The target is the FAD-binding FR-type domain of Na(+)-translocating NADH-quinone reductase subunit F from Klebsiella pneumoniae subsp. pneumoniae.

Target sequence: VKKWECEVISNDNKATFIKELKLRIPEGEVVPFRAGGYIQIECPPHKVAYADFDVPDEYRSDWDKFNLFRYVSEVKEPTLRAYSMANYPEEKGIIMLNVRIATPPPKVPDAPPGIMSSYIWSLKPGDKVTISGPFGEFFAK

Starting nanobody, numbered sequentially along its chain: QVQLVESGGGLVQPGGSLRLSCVASGFTFDSYDNLQVGWFRQAPGKEREGLSLILINGGGVTSYSDSVKGRFTISRDNAKNTVYLQMNSLKPEDTAVYYCVARIPRDTTLKTYWGQGTQVTVSS

A model of the two together, with the target as the first chain:
């Protein structure tokens, strides 16, 4: 299993609760894409305040309505999570992921927010992210 | 727990069309950004063949096997927790049991769940 340190190109909202994260693969490297393939993202220990997220004005009313900016995600151990690759065909040397913010369930409002989604939503262009893979495929030969 | 229930199979003439549905329960499509749902089929005496895949909340990215590309279309309706397979220009070779498959994120991997299958028969 190979690891890469990728650079965040962009991390923009595609919807109220979904960011499109684009990562640049290191020069000279290839991450083979196969339909149904996924990668693993690593995050270090971190503390993320939802009040600091870059949420465009057009999406903020729902965030305020549900009081989502109140959350803080504090994670004291490194964490690893699987994400499906959602690349566009024209984008070479890039990995694209769609990441929904995982807020606490309504029935357990005091549960901590999702670890990896909170980390990813805090990322800015130029930040470094470690990925590993690829894993899995849908159309086996 | 997690269940996938296919429907819409049946007998159809060559050149005809069918629309399969896969209704999911035990989880909701909107809860996952990494959810993969797709279709397999298995004809008598043959291995299971993957047909189509959709990343539910992954920008609507779809994939098709060469055997069905251009004839089959996968789609979803998140409000109904349902994935569809529109099958056009059906051939006798499409006769098989069609299975809905979901791959749901579980920590570092995706866990696979299979439906019970629905029979499609293409015959004069």
């Amino acid at each position: 299993v190979k690891k890469w340190e990728c650079e965040v190109i962009s991390n923009d909202n595609k919807a109220t609760f979904i960011k499109e994260l684009k990562l640049r693969i290191p020069e000279g490297e290839v991450v083979p894409f196969r339909a149904g393939g996924y990668i693993q993202i690593e995050c270090p220990p971190h503390k993320v305040a939802y009040a600091d997220f870059d949420v465009p004005d057009e999406y903020r009313s729902d965030w305020d309505k549900f009081n989502l900016f109140r959350y803080v995600s504090e994670v004291k151990e490194p964490t690893l999570r699987a994400y499906s690759m959602a690349n566009y065909p024209e984008e070479k040397g890039i990995i694209m992921l769609n990441v929904r913010i995982a807020t606490p369930p309504p029935k357990v409002p005091d549960a901590p927010p999702g670890i990896m989604s909170s980390y990813i939503w805090s990322l800015k262009p130029g930040d470094k992210v470690t990925i590993s893979g690829p894993f899995g495929e849908f159309f086996a030969k | 727990q997690v269940q996938l229930v296919e429907s819409g199979g049946g007998l159809v003439q060559p050149g005809g069309s069918l629309r399969l549905s896969c209704v999911a329960s035990g989880f909701t499509f909107d809860s996952y950004d990494n959810l993969q749902v797709g279709w397999f089929r298995q004809a008598p005496g043959k291995e299971r063949e993957g047909l189509s895949l959709i990343l539910i909340n992954g920008g609507g990215v779809t994939s098709y096997s060469d055997s069905v590309k251009g004839r089959f279309t996968i789609s979803r309706d998140n409000a109904k927790n349902t994935v569809y397979l529109q099958m056009n220009s059906l051939k006798p070779e499409d006769t098989a049991v069609y299975y809905c498959v979901a791959r749901i994120p579980r920590d570092t991997t995706l866990k696979t769940y299979w439906g019970q299958g629905t029979q499609v028969t293409v015959s004069s």

All structures and outcomes described here are computed, not measured.

## Round 1: Q36A and D107G

In the starting binder, Q36 in CDR1 hydrogen-bonds to target S84 and the backbone of target G36, while D107 in CDR3 pairs backbone to backbone with target A82. Introducing Q36A and D107G gives a predicted decline in binding, so the starting design remains the current lead.

Neither new residue keeps these bonds, and binder N34 loses its bond to the target S84 backbone. Alanine's lack of a polar side chain is a likely cause, although the two edits are not separated.

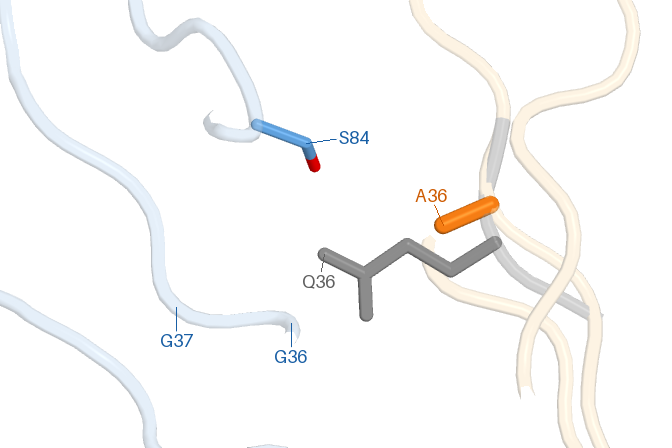
Q36A beside target G36, G37 and S84, with the old side chain in gray, the new one in orange and target residues in blue. Only one of the repeated predictions is pictured each time, with dashes for its possible hydrogen bonds; a bond that most other predictions lack is treated as absent in the text.

## Round 2: V61K and D107G

Binder V61 in CDR2 only grazes target A86, and D107 has its backbone bond to target A82. Together, V61K and D107G appear to improve predicted binding, and both are carried forward.

K61 hydrogen-bonds to the target A86 backbone and lies against target Y88, while binder R103 gains contacts with target E137 and F138. G107 keeps the backbone bond this time, so that bond does not require aspartate. Lysine's longer reach may help, but neither edit can be credited alone.

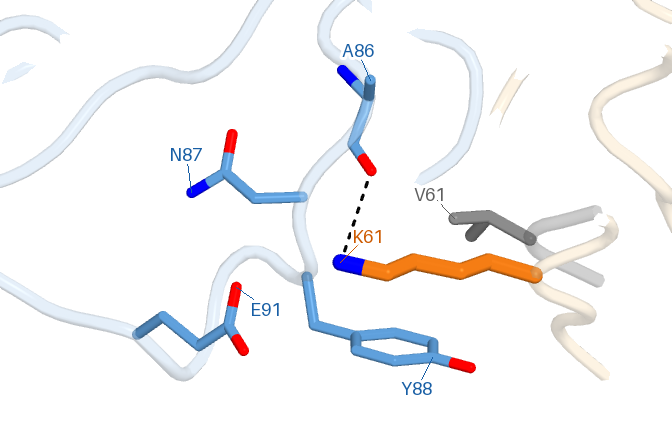
V61K beside target A86, N87, Y88 and E91.

## Round 3: L55N and G58S

In CDR2, L55 rests against target A86, and G58 lightly contacts target A86 and N98. For the L55N and G58S variant, the interface is predicted to bind far worse than that of the current lead, and both edits are dropped.

S58 meets target A86 and hydrogen-bonds to target N98, but N55 only brushes target M85. Binder D33 also loses its hold on target V99 and R100. Replacing leucine with a polar amide plausibly costs more nonpolar packing than the new bond repays.

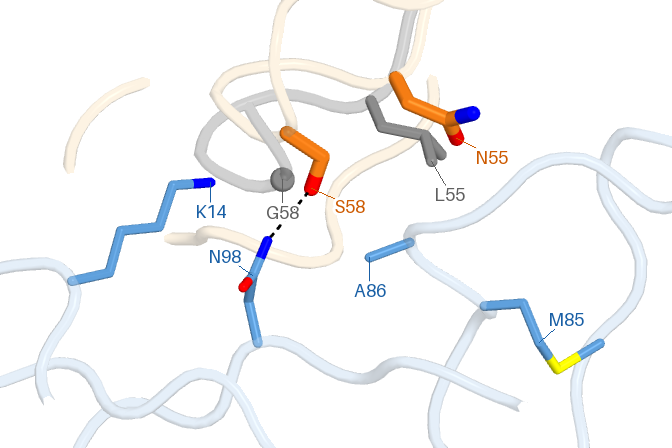
G58S and L55N beside target K14, M85, A86 and N98.

## Round 4: L55N and T109L

The binder is altered by L55N, at the leucine resting on target A86, and T109L, at a CDR3 threonine that skims target Y38 and A82. Its modelled grip is thereby greatly loosened, and the current lead stands.

Both new side chains make only marginal contact, and binder D33 and N34 lose bonds to target R100 and S84, respectively. Two large setbacks now share L55N, which suggests that the leucine matters, although the edit is never tested alone.

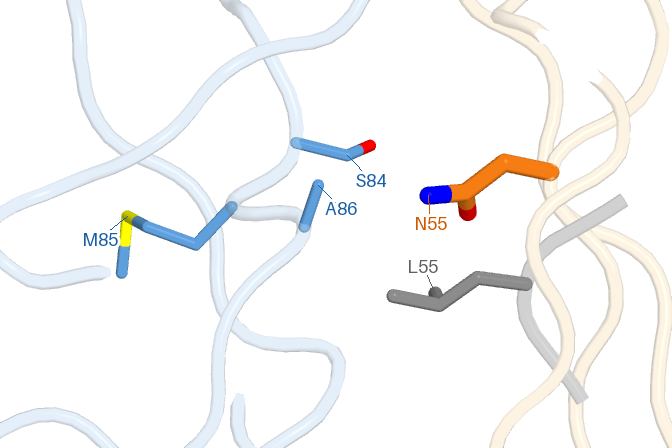
L55N beside target S84, M85 and A86.

## Round 5: G58S and T109L

Binder G58 sits loosely by target A86 and N98, as T109 does by target Y38 and A82. In the G58S and T109L variant, the predicted interaction is weakened, and the pair is not kept.

S58 now presses on target A86 and L109 on target Y38. However, binder L55 loses its packing with target A86, and N34 loses its bond to the target S84 backbone. In this setting, serine may compete with L55 for the same small patch.

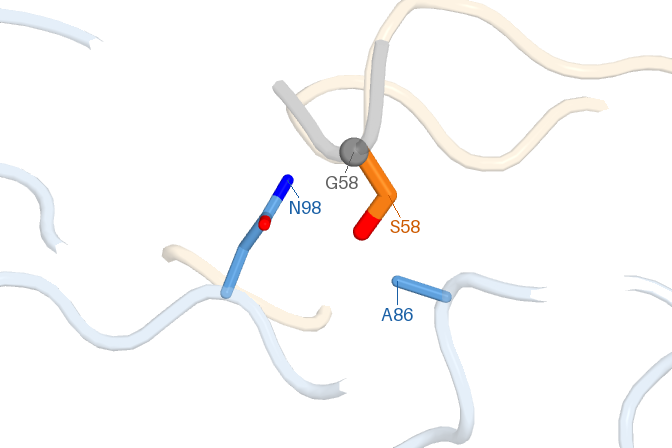
G58S beside target A86 and N98.

## Round 6: D30E and V101Y

The backbone of D30 in CDR1 hydrogen-bonds to target R100, and V101 in CDR3 lies against target F138. Once D30E and V101Y are in the sequence, affinity is expected to be much lower, so the current lead is unchanged.

Y101 still contacts target F138, but E30 hardly reaches target R100, and binder D33 and N34 lose bonds to target R100 and S84. Binder K61 also comes near the like-charged target K14. The bulkier tyrosine may displace the neighbouring loops, though D30E could equally disturb CDR1.

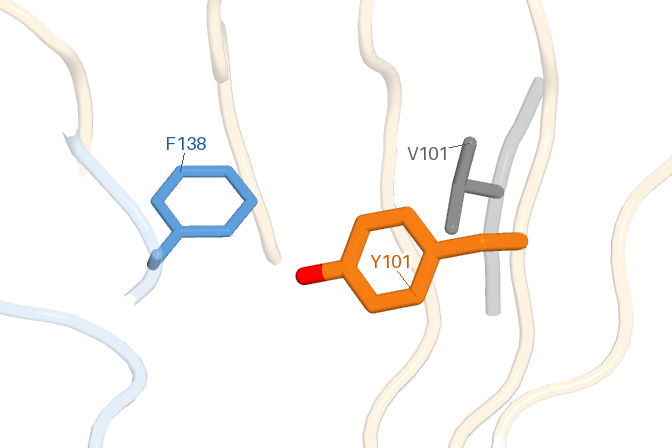
V101Y beside target F138.

## Round 7: S31Q, Q36L and G38L

Binder Q36 packs against and hydrogen-bonds to target G36 and S84. Binder S31 and G38 make faint contact with target R100 and F138, respectively. Introducing S31Q, Q36L and G38L gives a steep decline in predicted binding, and all are discarded.

The variant cannot be placed reliably on the target, so no contacts explain the result. Leucine cannot form glutamine's side-chain bonds, and a leucine replacing glycine may not fit, but both explanations are conjecture.

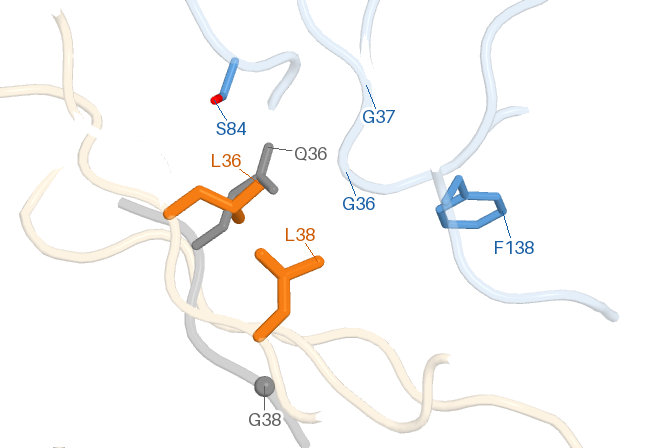
Q36L and G38L with target G36, G37, S84 and F138.

## Round 8: I56L and T109L

I56 in CDR2 has no consistent contact with the target, and T109 only skims target Y38 and A82. I56L with T109L appears to improve predicted binding slightly, and this variant becomes the current lead.

The edited residues engage the target no more than before. Elsewhere, binder R103 gains a bond to the target G136 backbone, and L110 settles against target A82. A small adjustment of CDR3 may be responsible, since contacts at the edited positions do not explain the gain.

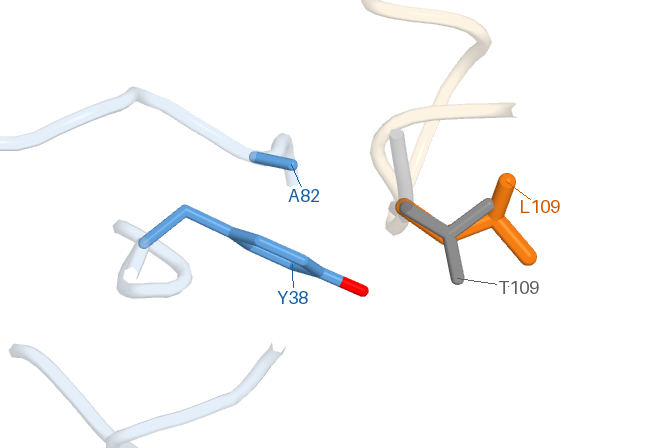
T109L beside target Y38 and A82.

## Round 9: Q36D and K61T

Binder Q36 bonds to target G36 and S84, while K61 bonds to the target A86 backbone and lies along target N87 and Y88. For the Q36D and K61T variant, the interface is predicted to bind about as well as before, and the current lead is retained.

D36 keeps only the bond to target S84, and T61 makes little contact. Binder Y32 gains a backbone bond to target R100, while D33 moves from target V99 and R100 to Y83 and A102. These new CDR1 contacts may offset the losses.

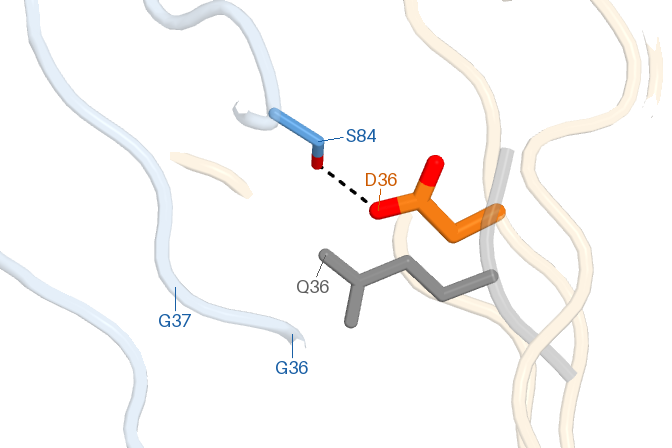
Q36D beside target G36, G37 and S84.

## Round 10: Q36D, G58S and K61V

In the current lead, Q36 bonds to target G36 and S84, G58 grazes target A86 and N98, and K61 contacts target A86, N87 and Y88. The binder is altered by Q36D, G58S and K61V, the last restoring the starting valine. Its computed grip is thereby tightened, and all three edits are carried forward.

D36 bonds to target S84, and V61 makes little contact. S58 fits against target N98, with hydrogen bonds involving the backbone of each. Binder N34 and L55 gain contacts with target S84, and Y32 again replaces D33 at target R100.

The serine's hold on target N98 is a plausible advantage over round 9, although position 61 also differs. Given rounds 3 and 5, any benefit of G58S seems to depend on the surrounding sequence.

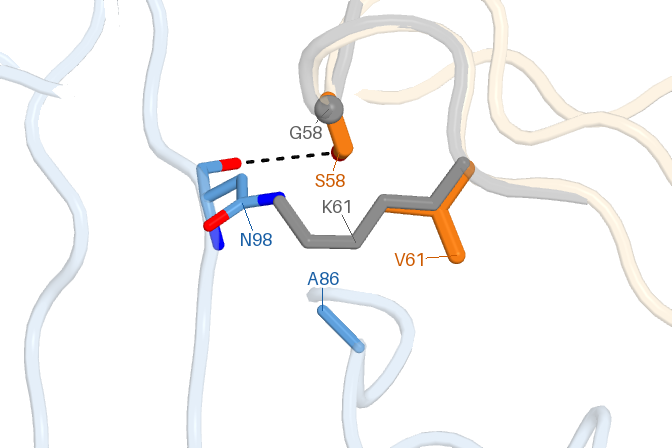
K61V and G58S beside target A86 and N98, with the old binder laid onto the new pose.

## Round 11: N57G and T108S

N57 in CDR2 lightly contacts target N98 and R100. T108 in CDR3 bonds to target Q40 through both backbone and side chain and rests on target L80. In the N57G and T108S variant, the modelled interaction is weakened, and neither edit is kept.

S108 preserves the threonine's contacts, and G57 remains peripheral. Binder D30 gains a salt bridge with target R100, but Y32 and N34 lose bonds to target R100 and S84. The edited sites explain little, though glycine and the unbranched serine may leave their loops more flexible.

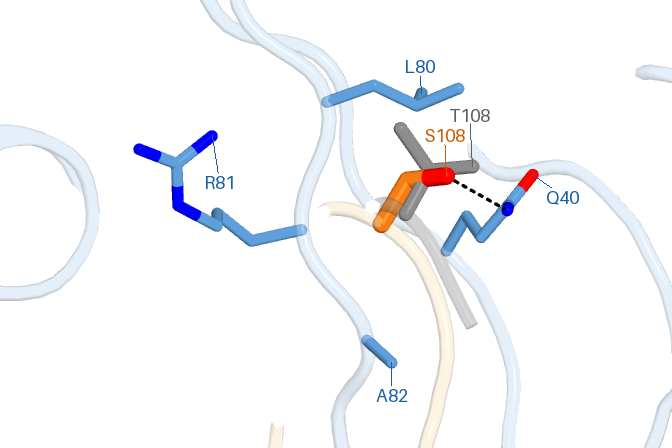
T108S beside target Q40, L80, R81 and A82.

## Round 12: D36Y and L110P

Binder D36 hydrogen-bonds to target S84. L110 in CDR3 lies against target Y38 and A82 and bonds to that tyrosine through its own backbone. Once D36Y and L110P are in the sequence, predicted affinity is far lower, and the current lead stands.

No dependable pose emerges, so any reason rests on chemistry alone. Tyrosine may be too large for the space beside target S84, while proline removes a backbone hydrogen-bond donor and constrains the loop.

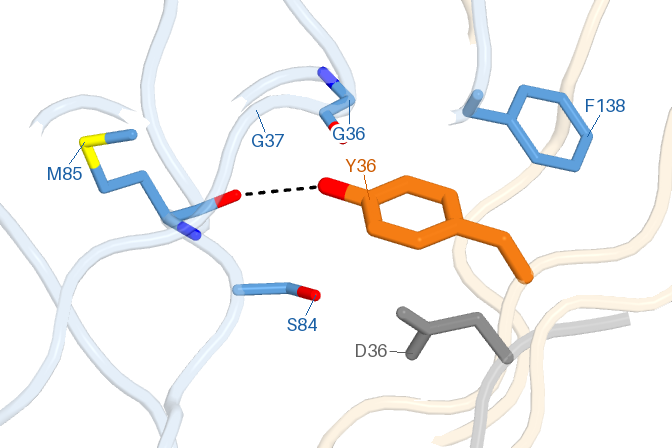
D36Y with target G36, G37, S84, M85 and F138.

## Round 13: N57Y and L109V

Binder N57 sits at the edge of target N98 and R100, and L109 rests on target F135 in the current lead. Introducing N57Y and L109V gives a large decline in computed binding, and both are dropped.

Y57 reaches target Y83 and S84 and bonds to the S84 backbone, while binder N34 loses its bonds to that serine and shifts toward target A82. The shorter V109 no longer reaches target F135. The tyrosine probably displaces N34, and the lost nonpolar contact may add to the cost.

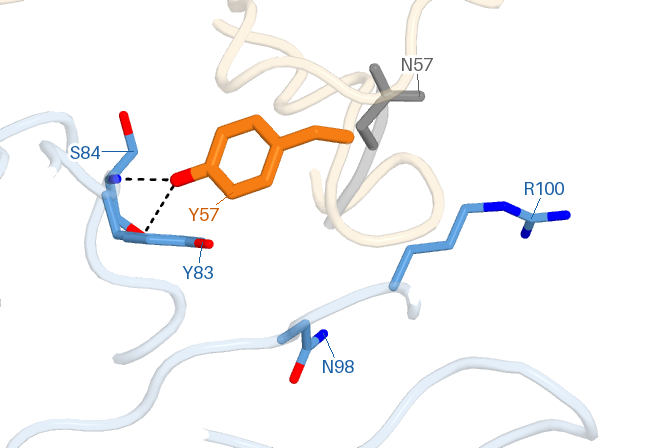
N57Y beside target Y83, S84, N98 and R100.

## Round 14: N34L and V101M

N34 in CDR1 lies against target Y83 and bonds to the backbone and side chain of target S84, while V101 contacts target F138. N34L with V101M appears to impair predicted binding severely, and the current lead is retained.

The binder shifts on the target, and neither new residue holds a stable contact. Binder Y32 and L35 find new contacts, but binder F40 and L53 come away from target F138. Losing the asparagine's polar anchor could explain the shift, as could a poor fit of the longer methionine.

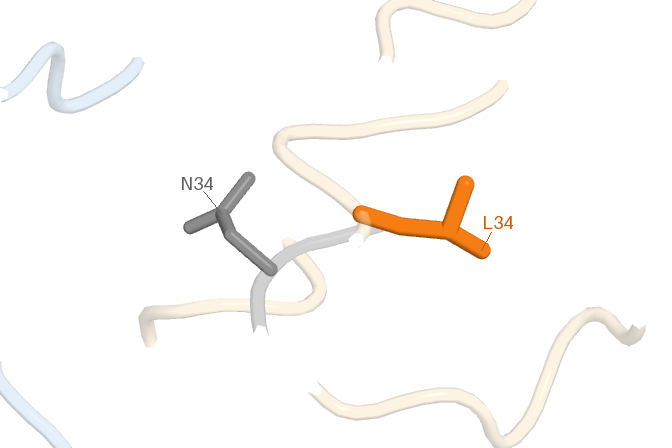
N34L, with the old binder laid onto the new pose and no target residue near enough to be drawn.

## Round 15: T108S and L109S

Binder T108 bonds to target Q40 and rests on target L80, and L109 contacts target F135. For the T108S and L109S variant, the interface is predicted to bind worse, and the edits are not kept.

S108 retains the packing and backbone bond but loses the side-chain bond to target Q40. S109 leaves target F135, and binder L110 loses its bond to target Y38. The smaller, more polar side chains probably seat this stretch of CDR3 less securely.

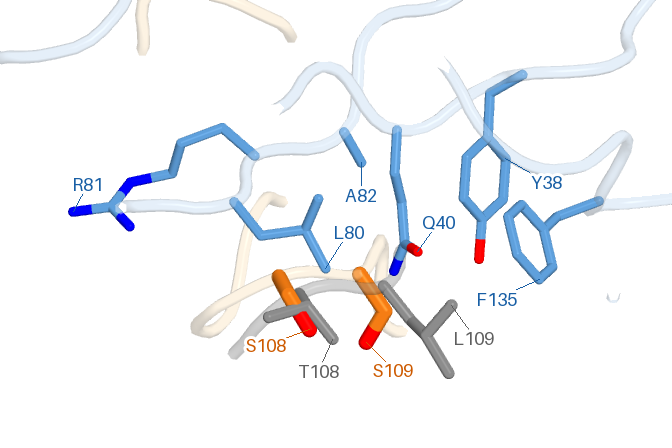
T108S and L109S beside target Y38, Q40, L80, R81, A82 and F135.

## Final design and target preferences

The best design is that of round 10, which is predicted to bind far better than the start and has a confidently modelled interface. It carries Q36D, I56L, G58S, D107G and T109L, with position 61 back at valine.

Final sequence: QVQLVESGGGLVQPGGSLRLSCVASGFTFDSYDNLDVGWFRQAPGKEREGLSLILLNSGGVTSYSDSVKGRFTISRDNAKNTVYLQMNSLKPEDTAVYYCVARIPRGTLLKTYWGQGTQVTVSS

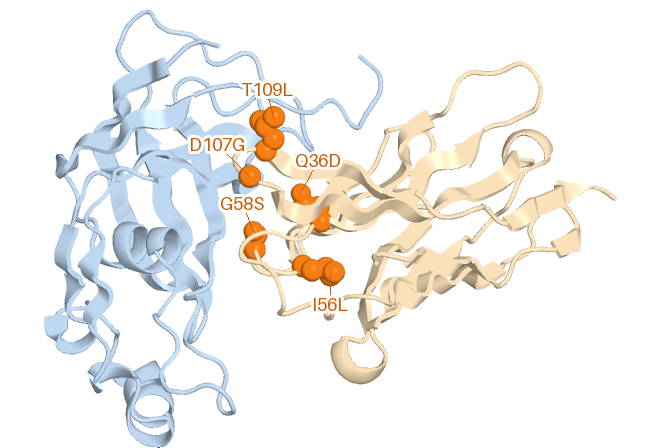
The final complex, with the target in pale blue, the binder in pale orange and side chains that differ from the start as orange spheres.

The predictions favor compact polar side chains facing target S84 and N98. Binder N34 and D36 hydrogen-bond to the serine, as does the longer R103, and glutamine also serves at position 36. Binder S58 engages target N98, though serine there accompanies a gain only alongside the other final residues. The backbone of binder Y32 holds target R100.

Around these bonds, the predictions favor nonpolar packing. Binder F40, L53 and V101 gather on target F138, with framework S63 and S65 against target F139. Leucine suits binder position 55 near target S84, position 109 on target F135 and position 110 on target Y38 and A82. Threonine at binder position 108 combines bonds to target Q40 with packing against target L80.

The predictions disfavor variants with nonpolar or aromatic replacements at binder positions 34 and 36, asparagine at 55, glycine or tyrosine at 57, larger residues at 38 or 101, serine at 108, valine or serine at 109, or proline at 110. Each of these is tested alongside other edits, so individual blame remains an inference. New contacts often come at the expense of existing ones, and the favored design keeps both the bonds around target S84 and the packing on target F138.